The starting design is a 123-residue nanobody that sits against Immunity protein 53 from Lentzea, with all three of its binding loops (CDR1, CDR2 and CDR3) touching a surface of strands and loops.

Target sequence: MRDDLPETVPSAHRLEAWTTAGDLLGCWDGTEAAAVLELVATFPGEEGMRCFNPGYAIWAYSADGEFLFDLEFCYRCNWVGVREQGQRQRLVPFEPESVPAKELLARFLAFEPSTRD

Starting nanobody: EVQLLESGGGEVQPGGSLRLSCAASGFTFRHAVMSWYRQAPGKQREWVSTIYHNGDTFYAESVKGRFTISRDNAKNTLYLQMSSLRAEDTAVYYCAKTYGLAFAEDEENVQYWGQGTLVTVKP

Modelled complex:
Amino acid sequence: MRDDLPETVPSAHRLEAWTTAGDLLGCWDGTEAAAVLELVATFPGEEGMRCFNPGYAIWAYSADGEFLFDLEFCYRCNWVGVREQGQRQRLVPFEPESVPAKELLARFLAFEPSTRD
Amino acid sequence: EVQLLESGGGEVQPGGSLRLSCAASGFTFRHAVMSWYRQAPGKQREWVSTIYHNGDTFYAESVKGRFTISRDNAKNTLYLQMSSLRAEDTAVYYCAKTYGLAFAEDEENVQYWGQGTLVTVKP
Repeated sequence: MRDDLPETVPSAHRLEAWTTAGDLLGCWDGTEAAAVLELVATFPGEEGMRCFNPGYAIWAYSADGEFLFDLEFCYRCNWVGVREQGQRQRLVPFEPESVPAKELLARFLAFEPSTRD
Repeated sequence: EVQLLESGGGEVQPGGSLRLSCAASGFTFRHAVMSWYRQAPGKQREWVSTIYHNGDTFYAESVKGRFTISRDNAKNTLYLQMSSLRAEDTAVYYCAKTYGLAFAEDEENVQYWGQGTLVTVKP
């Protein structure tokens, strides 16, 4: 997925993790932000399904607080929605059962309340 | 529960203006991607405009330059300012909470619909 990510990835300083219901799950800053984006960059491709209803999102900001891009993850439909500032979203296929995709999902789930268990 | 309540529809002369409002509740509005769709009698529902959380806006070619989408995050309200209205703009207008716009022209990206408000442009 590396070549499908925005050229502004190196400028990302803060990532906000959201559910698409609108709940802020948590944030990754600095080197943690870079590590999360490296996980996404290593996602292997797979054929996407004919749906898109993502459960989780990342909003990326520069050190100056400017919005750079957002990512929406549909683990059911095998799509990442990639949107750079000023542009429409594009879909990039990924393999949700891959090691880096599972690791990212685990990071999202680690923020959520235990009542989901 | 998610609610999207449109208002501001009515009858207007050609060349006139209307402002539609959509009051939103049941989700974090400031982070939502919000859209307007419309359905003319006997036609499929079509995408009109979208606004992202960061203020980026996009328009269908048929309304570009005449319609302006906006949001007031403090009031949880979406707006559509329509001007230079034409007979072909007659439709029921729907507020929608959407995912991203990968399929902007396709209703599959709509998570929640409003009930609609009728706009009639007199001949």

Residues are numbered sequentially along each chain, without an antibody scheme. In CDR1, T28 hydrogen-bonds to the backbone of target G22, and H31 rests on target W18. In CDR2, H53 lies against target W59 and F67, while Y52, N54 and D56 gather around target R83, and F58 covers the target loop from G86 to R88. In CDR3, Y99 and F103 meet target F52, and E105 forms a salt bridge with target R88.

All structures here are modeled, so every effect on binding is a prediction rather than a measurement. Each design is made from, and compared with, the best so far, called the baseline.

## Design 1: Y59W

What does Y59W do in CDR2? It is computed to be neutral, and the baseline stays. The tyrosine only grazes target R88, and the tryptophan finds no lasting contact. Binder Y99 gains a hydrogen bond to target N53, with no evident benefit.

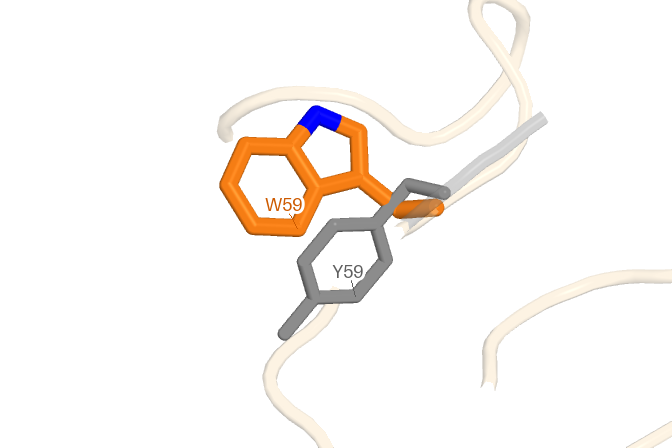
Y59W, with the old side chain gray and the new one orange; target residues, blue in other close-ups, are too distant to appear. The close-ups each come from a single predicted structure, whose polar contacts are dashed; the description keeps to bonds found in a majority of the models.

## Design 2: Y52R

How does Y52R fare in the same loop? It is computed to be strongly unfavorable. The tyrosine lies against target R83, whereas the arginine variant has no reliable modeled position. A likely cause is that a ring suited to lying alongside arginine gives way to a repelling positive charge.

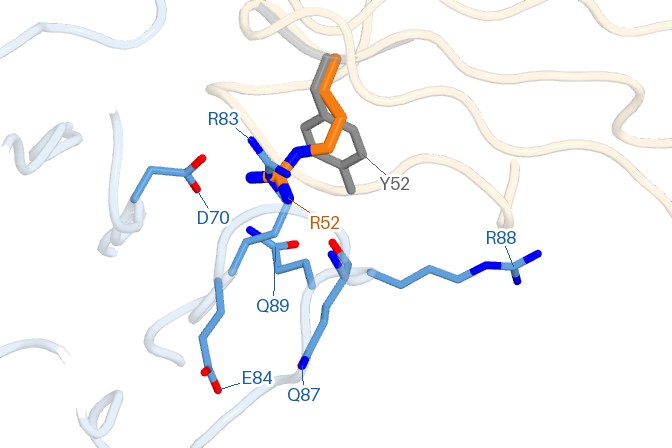
Y52R laid onto the earlier design's pose, near target D70, R83 and E84.

## Design 3: H31V/N54D

What happens when H31V in CDR1 joins N54D in CDR2? The pair is computed to be neutral and is not kept. Valine retains the contact with target W18 and adds G22 and W59. Aspartate stays against target F67 and turns the hydrogen bond with R83 into a salt bridge. The two effects may be small, or may cancel.

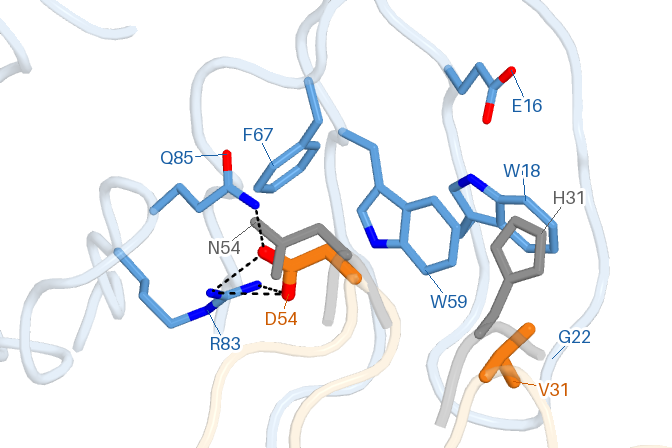
H31V/N54D with target residues including W18, W59, F67 and R83.

## Design 4: F103M

Does F103M in CDR3 make a difference? Predicted binding is essentially unchanged, so phenylalanine stays. Its ring presses on target F52 and L91, while methionine only brushes L91. Those ring contacts seem to contribute little in this design.

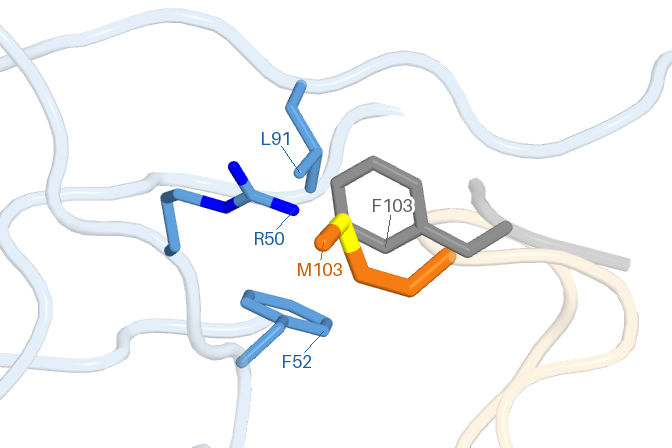
F103M beside target R50, F52 and L91.

## Design 5: N54H

What about N54H in CDR2? This mutation is computed to be highly unfavorable. Asparagine touches target F67 and hydrogen-bonds to R83, but with histidine the nanobody cannot be placed with confidence. Since the similarly sized aspartate is tolerated in design 3, the ring may be too bulky here.

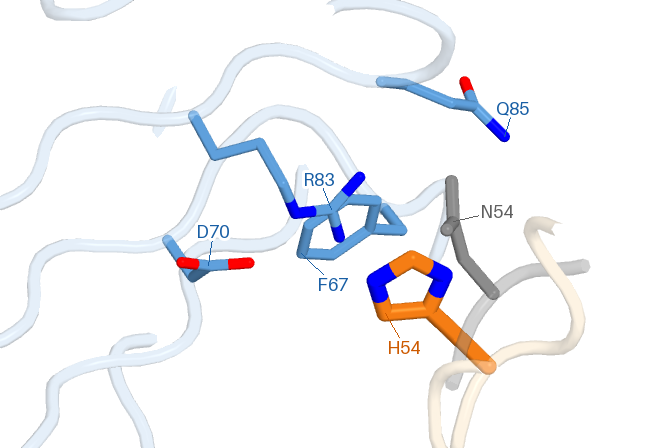
N54H with target F67, D70, R83 and Q85.

## Design 6: H31L/H53F

What follows from replacing histidines in CDR1 and CDR2 with H31L/H53F? The result is computed to be strongly unfavorable. In the baseline, binder H31 meets target W18, and binder H53 meets target W59 and F67. The variant's placement is uncertain. Greasier side chains do not automatically suit an aromatic patch, though neither mutation can be blamed alone.

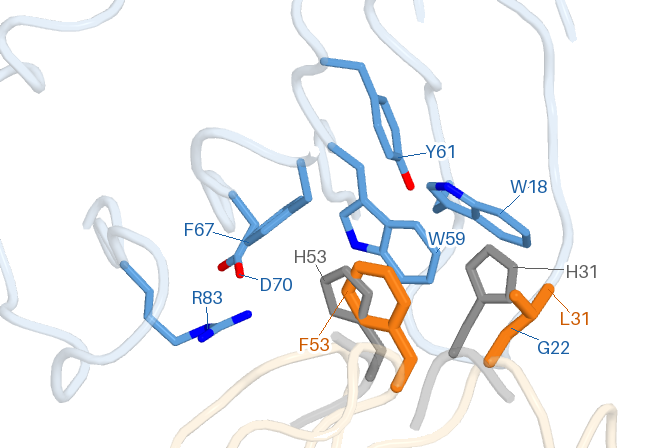
H31L/H53F among target W18, W59, F67 and D70.

## Design 7: N54Y/G100Q

How do N54Y in CDR2 and G100Q in CDR3 work out? Together they are computed to be very unfavorable. Binder N54 sits against target F67 and R83, and binder G100 skims target E72 and Q89, but the variant yields no dependable complex. Another ring at position 54 fits the crowding idea, although the glutamine could also contribute.

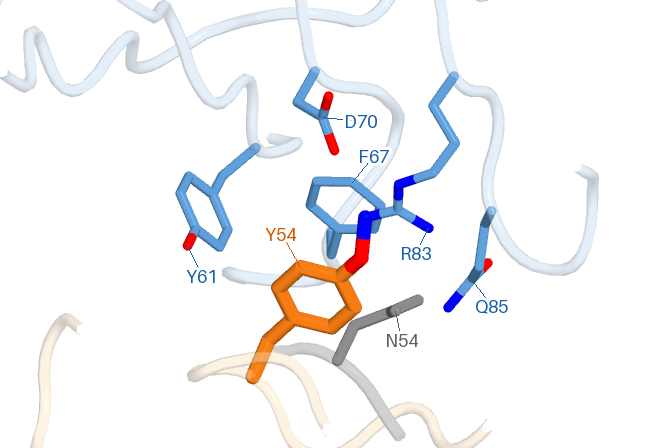
N54Y near target Y61, F67 and R83.

## Design 8: Y99R

What is the effect of Y99R in CDR3? It is computed to be favorable and enters the baseline. Tyrosine lies against target F52, N53 and P54, while arginine only brushes F52 and N53, so the contacts do not explain the gain. Longer-range attraction to acidic target residues such as E72 is one possibility.

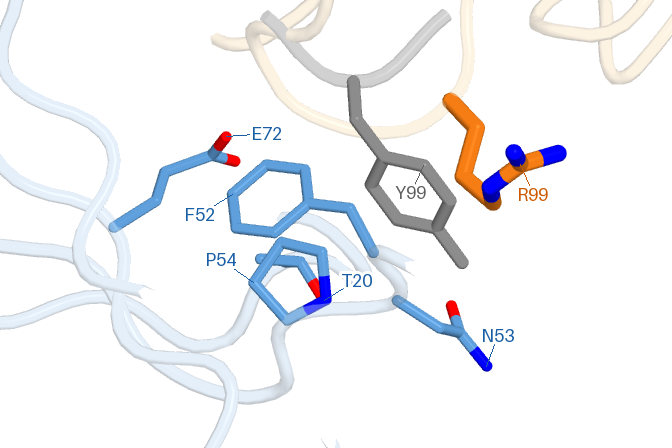
Y99R with target F52, N53, P54 and E72.

## Design 9: A102S

Does adding a hydroxyl to CDR3 with A102S matter? The change is computed to be favorable, and the baseline becomes Y99R/A102S. Alanine and serine both lightly touch target F52, E72 and Q89. Serine may suit these partly polar surroundings better than alanine, but no new bond supports that reading.

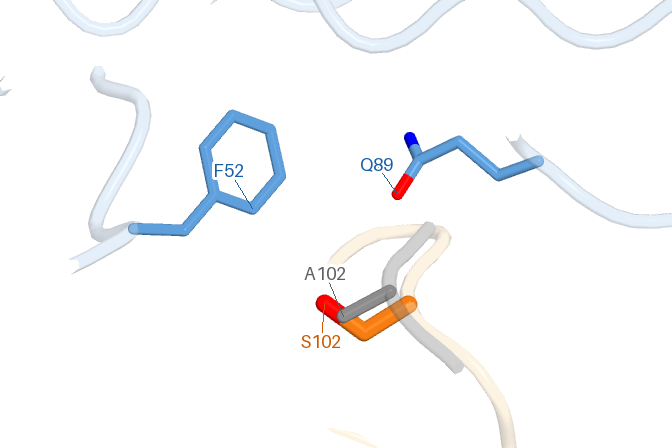
A102S beside target F52 and Q89.

## Design 10: H31V

How does H31V behave alone? It is computed to be unfavorable. Histidine now touches target W18, T20, G22 and W59 and hydrogen-bonds to the T19 backbone. Valine keeps only W18 and W59, and binder T28 loses its bond to target G22. These losses plausibly outweigh the contacts gained elsewhere, with target G86 and Q89.

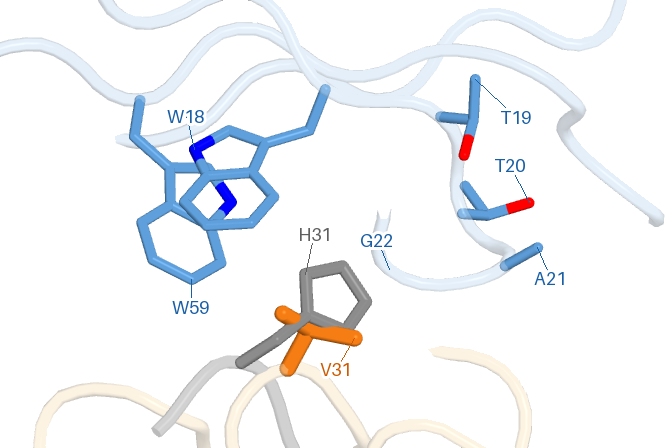
H31V with target W18, T19, G22 and W59.

## Design 11: A32F

What does A32F bring to CDR1? The larger side chain is computed to be unfavorable. Alanine has no consistent partner, whereas phenylalanine reaches target T20, A21 and G22. The added contact does not translate into better predicted binding, and the source of the penalty is unclear.

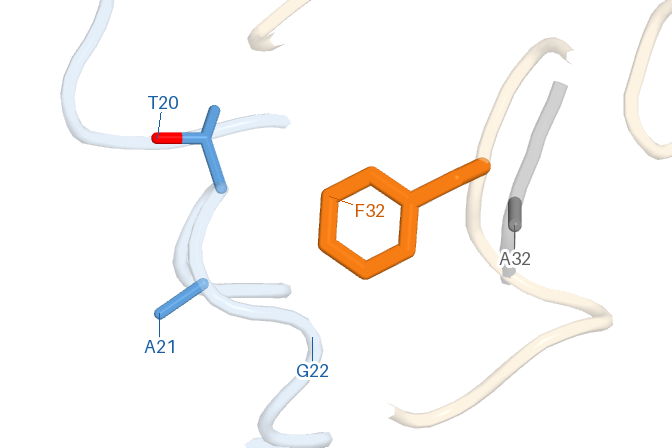
A32F next to target T20, A21 and G22.

## Design 12: F58Q

How does CDR2 respond to F58Q? The swap is computed to be strongly unfavorable. Phenylalanine rests on target Q87 and R88, while glutamine hydrogen-bonds to the Q87 backbone. The nanobody shifts and its contacts rearrange: its H53 leaves target F67 and meets W18, and its T28 loses the bond to target G22. The ring's broad face may help set the nanobody's orientation.

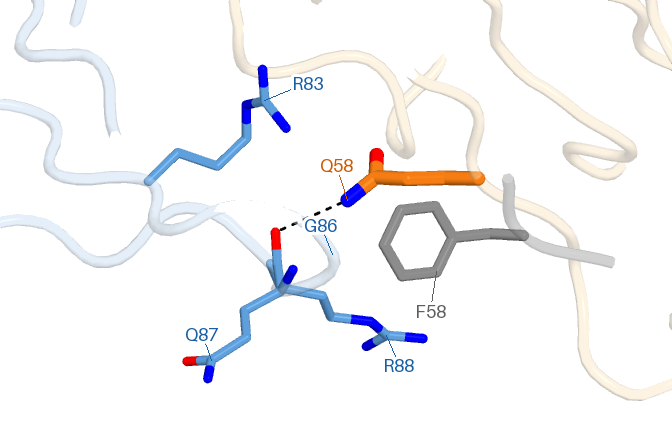
F58Q with target R83, G86, Q87 and R88.

## Design 13: A104G

What comes of trimming a CDR3 side chain with A104G? It is computed to be unfavorable. Neither residue holds a steady contact with the target, yet binder T28 loses its hydrogen bond to target G22. Glycine may loosen the loop, but local contacts offer no explanation.

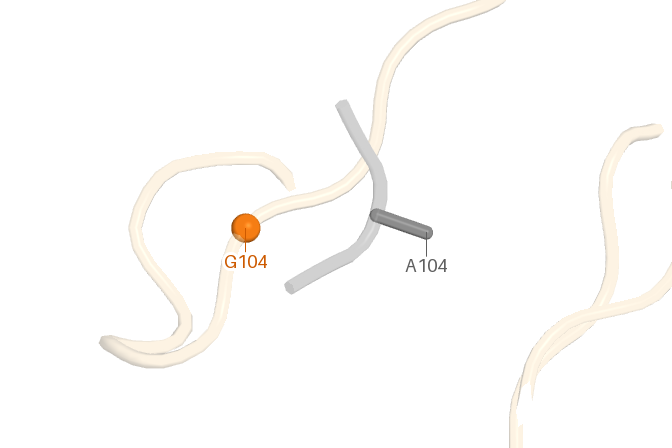
A104G with the old binder laid onto the new pose and no target residue close enough to draw.

## Design 14: H31A/S102G

What if both CDR1 and CDR3 get smaller residues, with H31A/S102G? The combination is computed to be favorable and joins R99 in the baseline. Alanine keeps target W18 and W59 but gives up histidine's contacts with T19, T20 and G22. Glycine still skims target E72 and Q89 but no longer F52. These thinner contacts do not explain the gain or show which mutation drives it.

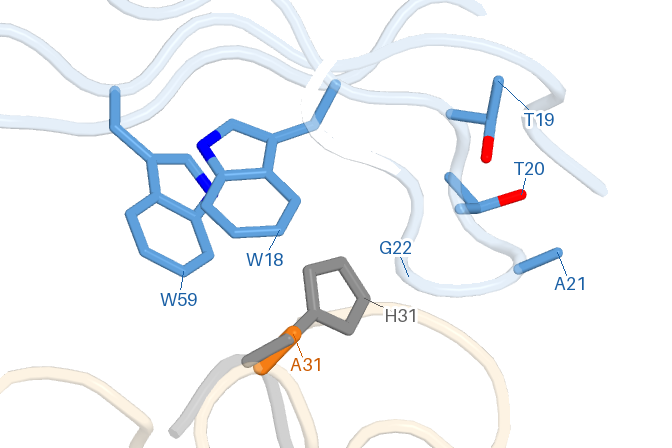
H31A with target W18, T19, T20 and W59.

## Design 15: F58Q/G102S

How does F58Q fare alongside G102S? This design is computed to be highly unfavorable. Serine goes beyond glycine's light touch, resting on target F52 and Q89 and hydrogen-bonding to Q89 and, through its backbone, E72. Glutamine, however, keeps only target R88 from the G86 to R88 stretch. Design 12 makes the missing ring the likelier cause.

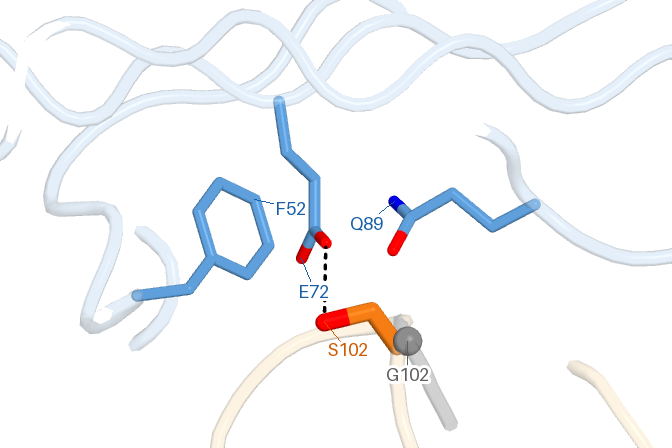
G102S with target F52, E72 and Q89.

## Design 16: G102S

And G102S by itself? It is computed to be unfavorable. Serine adds only a faint touch on target F52 to those on E72 and Q89, and binder F103 loses target L91. Serine thus beats alanine in an earlier baseline but trails glycine in this one, perhaps because position 102 influences the loop's shape.

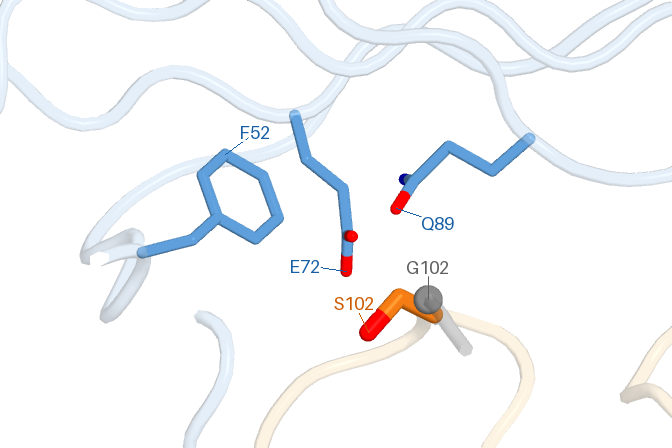
G102S beside target F52, E72 and Q89.

## Design 17: A32F

What does A32F do now that its neighbor is A31? Here it is computed to be neutral and is not adopted. Unlike alanine, the ring reaches target A21 and G22. Meanwhile binder T28, A31 and F103 lose their packing against target G22, W59 and L91, respectively, which may offset any benefit.

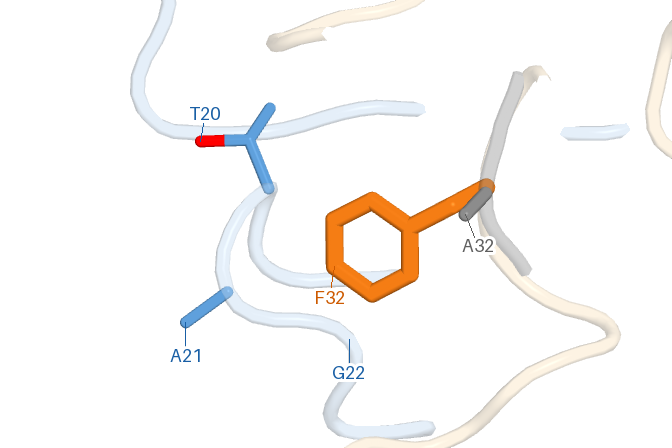
A32F near target T20, A21 and G22.

## Design 18: A31V/A32F

What about enlarging both CDR1 residues with A31V/A32F? The pair is computed to be unfavorable. Valine touches target W18 and W59 as alanine does, and phenylalanine adds T20, A21 and G22. CDR3 gains contacts too, but binder T28 loses target G22 and binder R30 loses target W18. Since A32F alone is neutral on this baseline, valine appears to tip the balance, possibly through crowding.

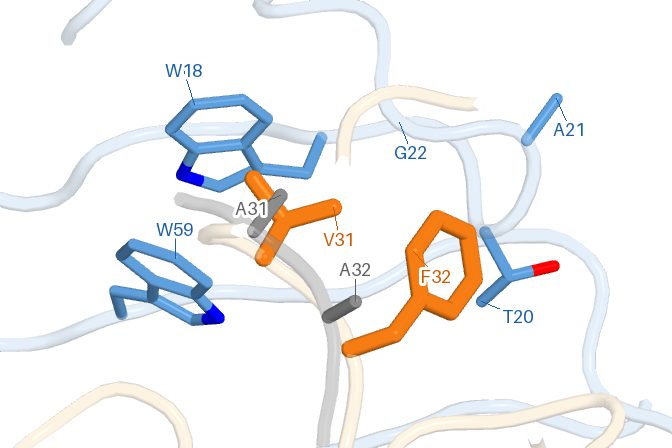
A31V/A32F with target W18, T20, G22 and W59.

## Design 19: A31V/F58Q

Where does A31V/F58Q land? It is computed to be strongly unfavorable. Valine adds target G22 to W18 and W59, but binder T28 loses its hydrogen bond to that glycine. Glutamine holds target R88 and lets go of G86 and Q87. This echoes the other F58Q designs, though valine may share the cost.

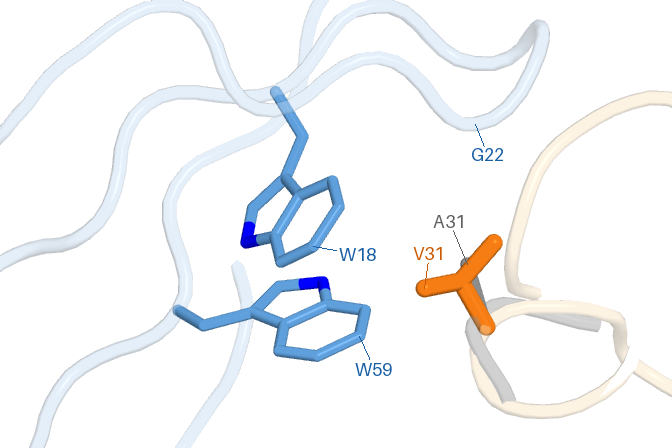
A31V beside target W18, G22 and W59.

## The best design

Design 14 is the best overall. It carries H31A/Y99R/A102G relative to the start and is computed to be far more favorable, with a confidently modeled interface.

Final nanobody: EVQLLESGGGEVQPGGSLRLSCAASGFTFRAAVMSWYRQAPGKQREWVSTIYHNGDTFYAESVKGRFTISRDNAKNTLYLQMSSLRAEDTAVYYCAKTRGLGFAEDEENVQYWGQGTLVTVKP

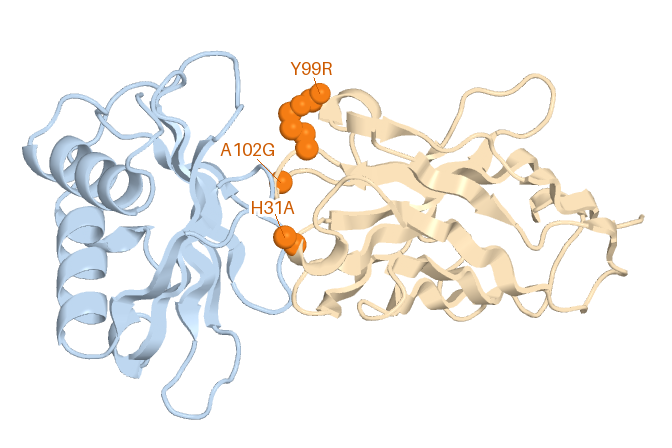
The whole final complex, with the target pale blue, the binder pale orange and side chains that differ from the start as orange spheres.

## What this target wants

The predictions favor keeping the CDR2 contacts. Binder Y52, N54 and D56 offer target R83 an aromatic face, a hydrogen bond and a negative charge. Binder H53 lies on target W59 and F67 while hydrogen-bonding to D70, and binder F58 lays its ring over target G86 to R88. Every large predicted loss involves a change in this loop: arginine at 52, a ring at 54, glutamine at 58, or phenylalanine at 53 paired with leucine at 31.

In CDR1, the favored arrangement has T28 bonded to the backbone of target G22, R30 against target W18, and a small alanine at 31 on target W18 and W59. Valine at 31 and phenylalanine at 32 appear only in neutral or unfavorable designs.

In CDR3, the predictions prefer arginine over tyrosine at 99, glycine over serine at 102, and alanine over glycine at 104. The main contacts come from binder L101 on target D70 and E72, binder F103 on target L91, and the acidic binder E105 paired with target R88. Across the interface, the models give no reason to add bulk simply to touch more of the target.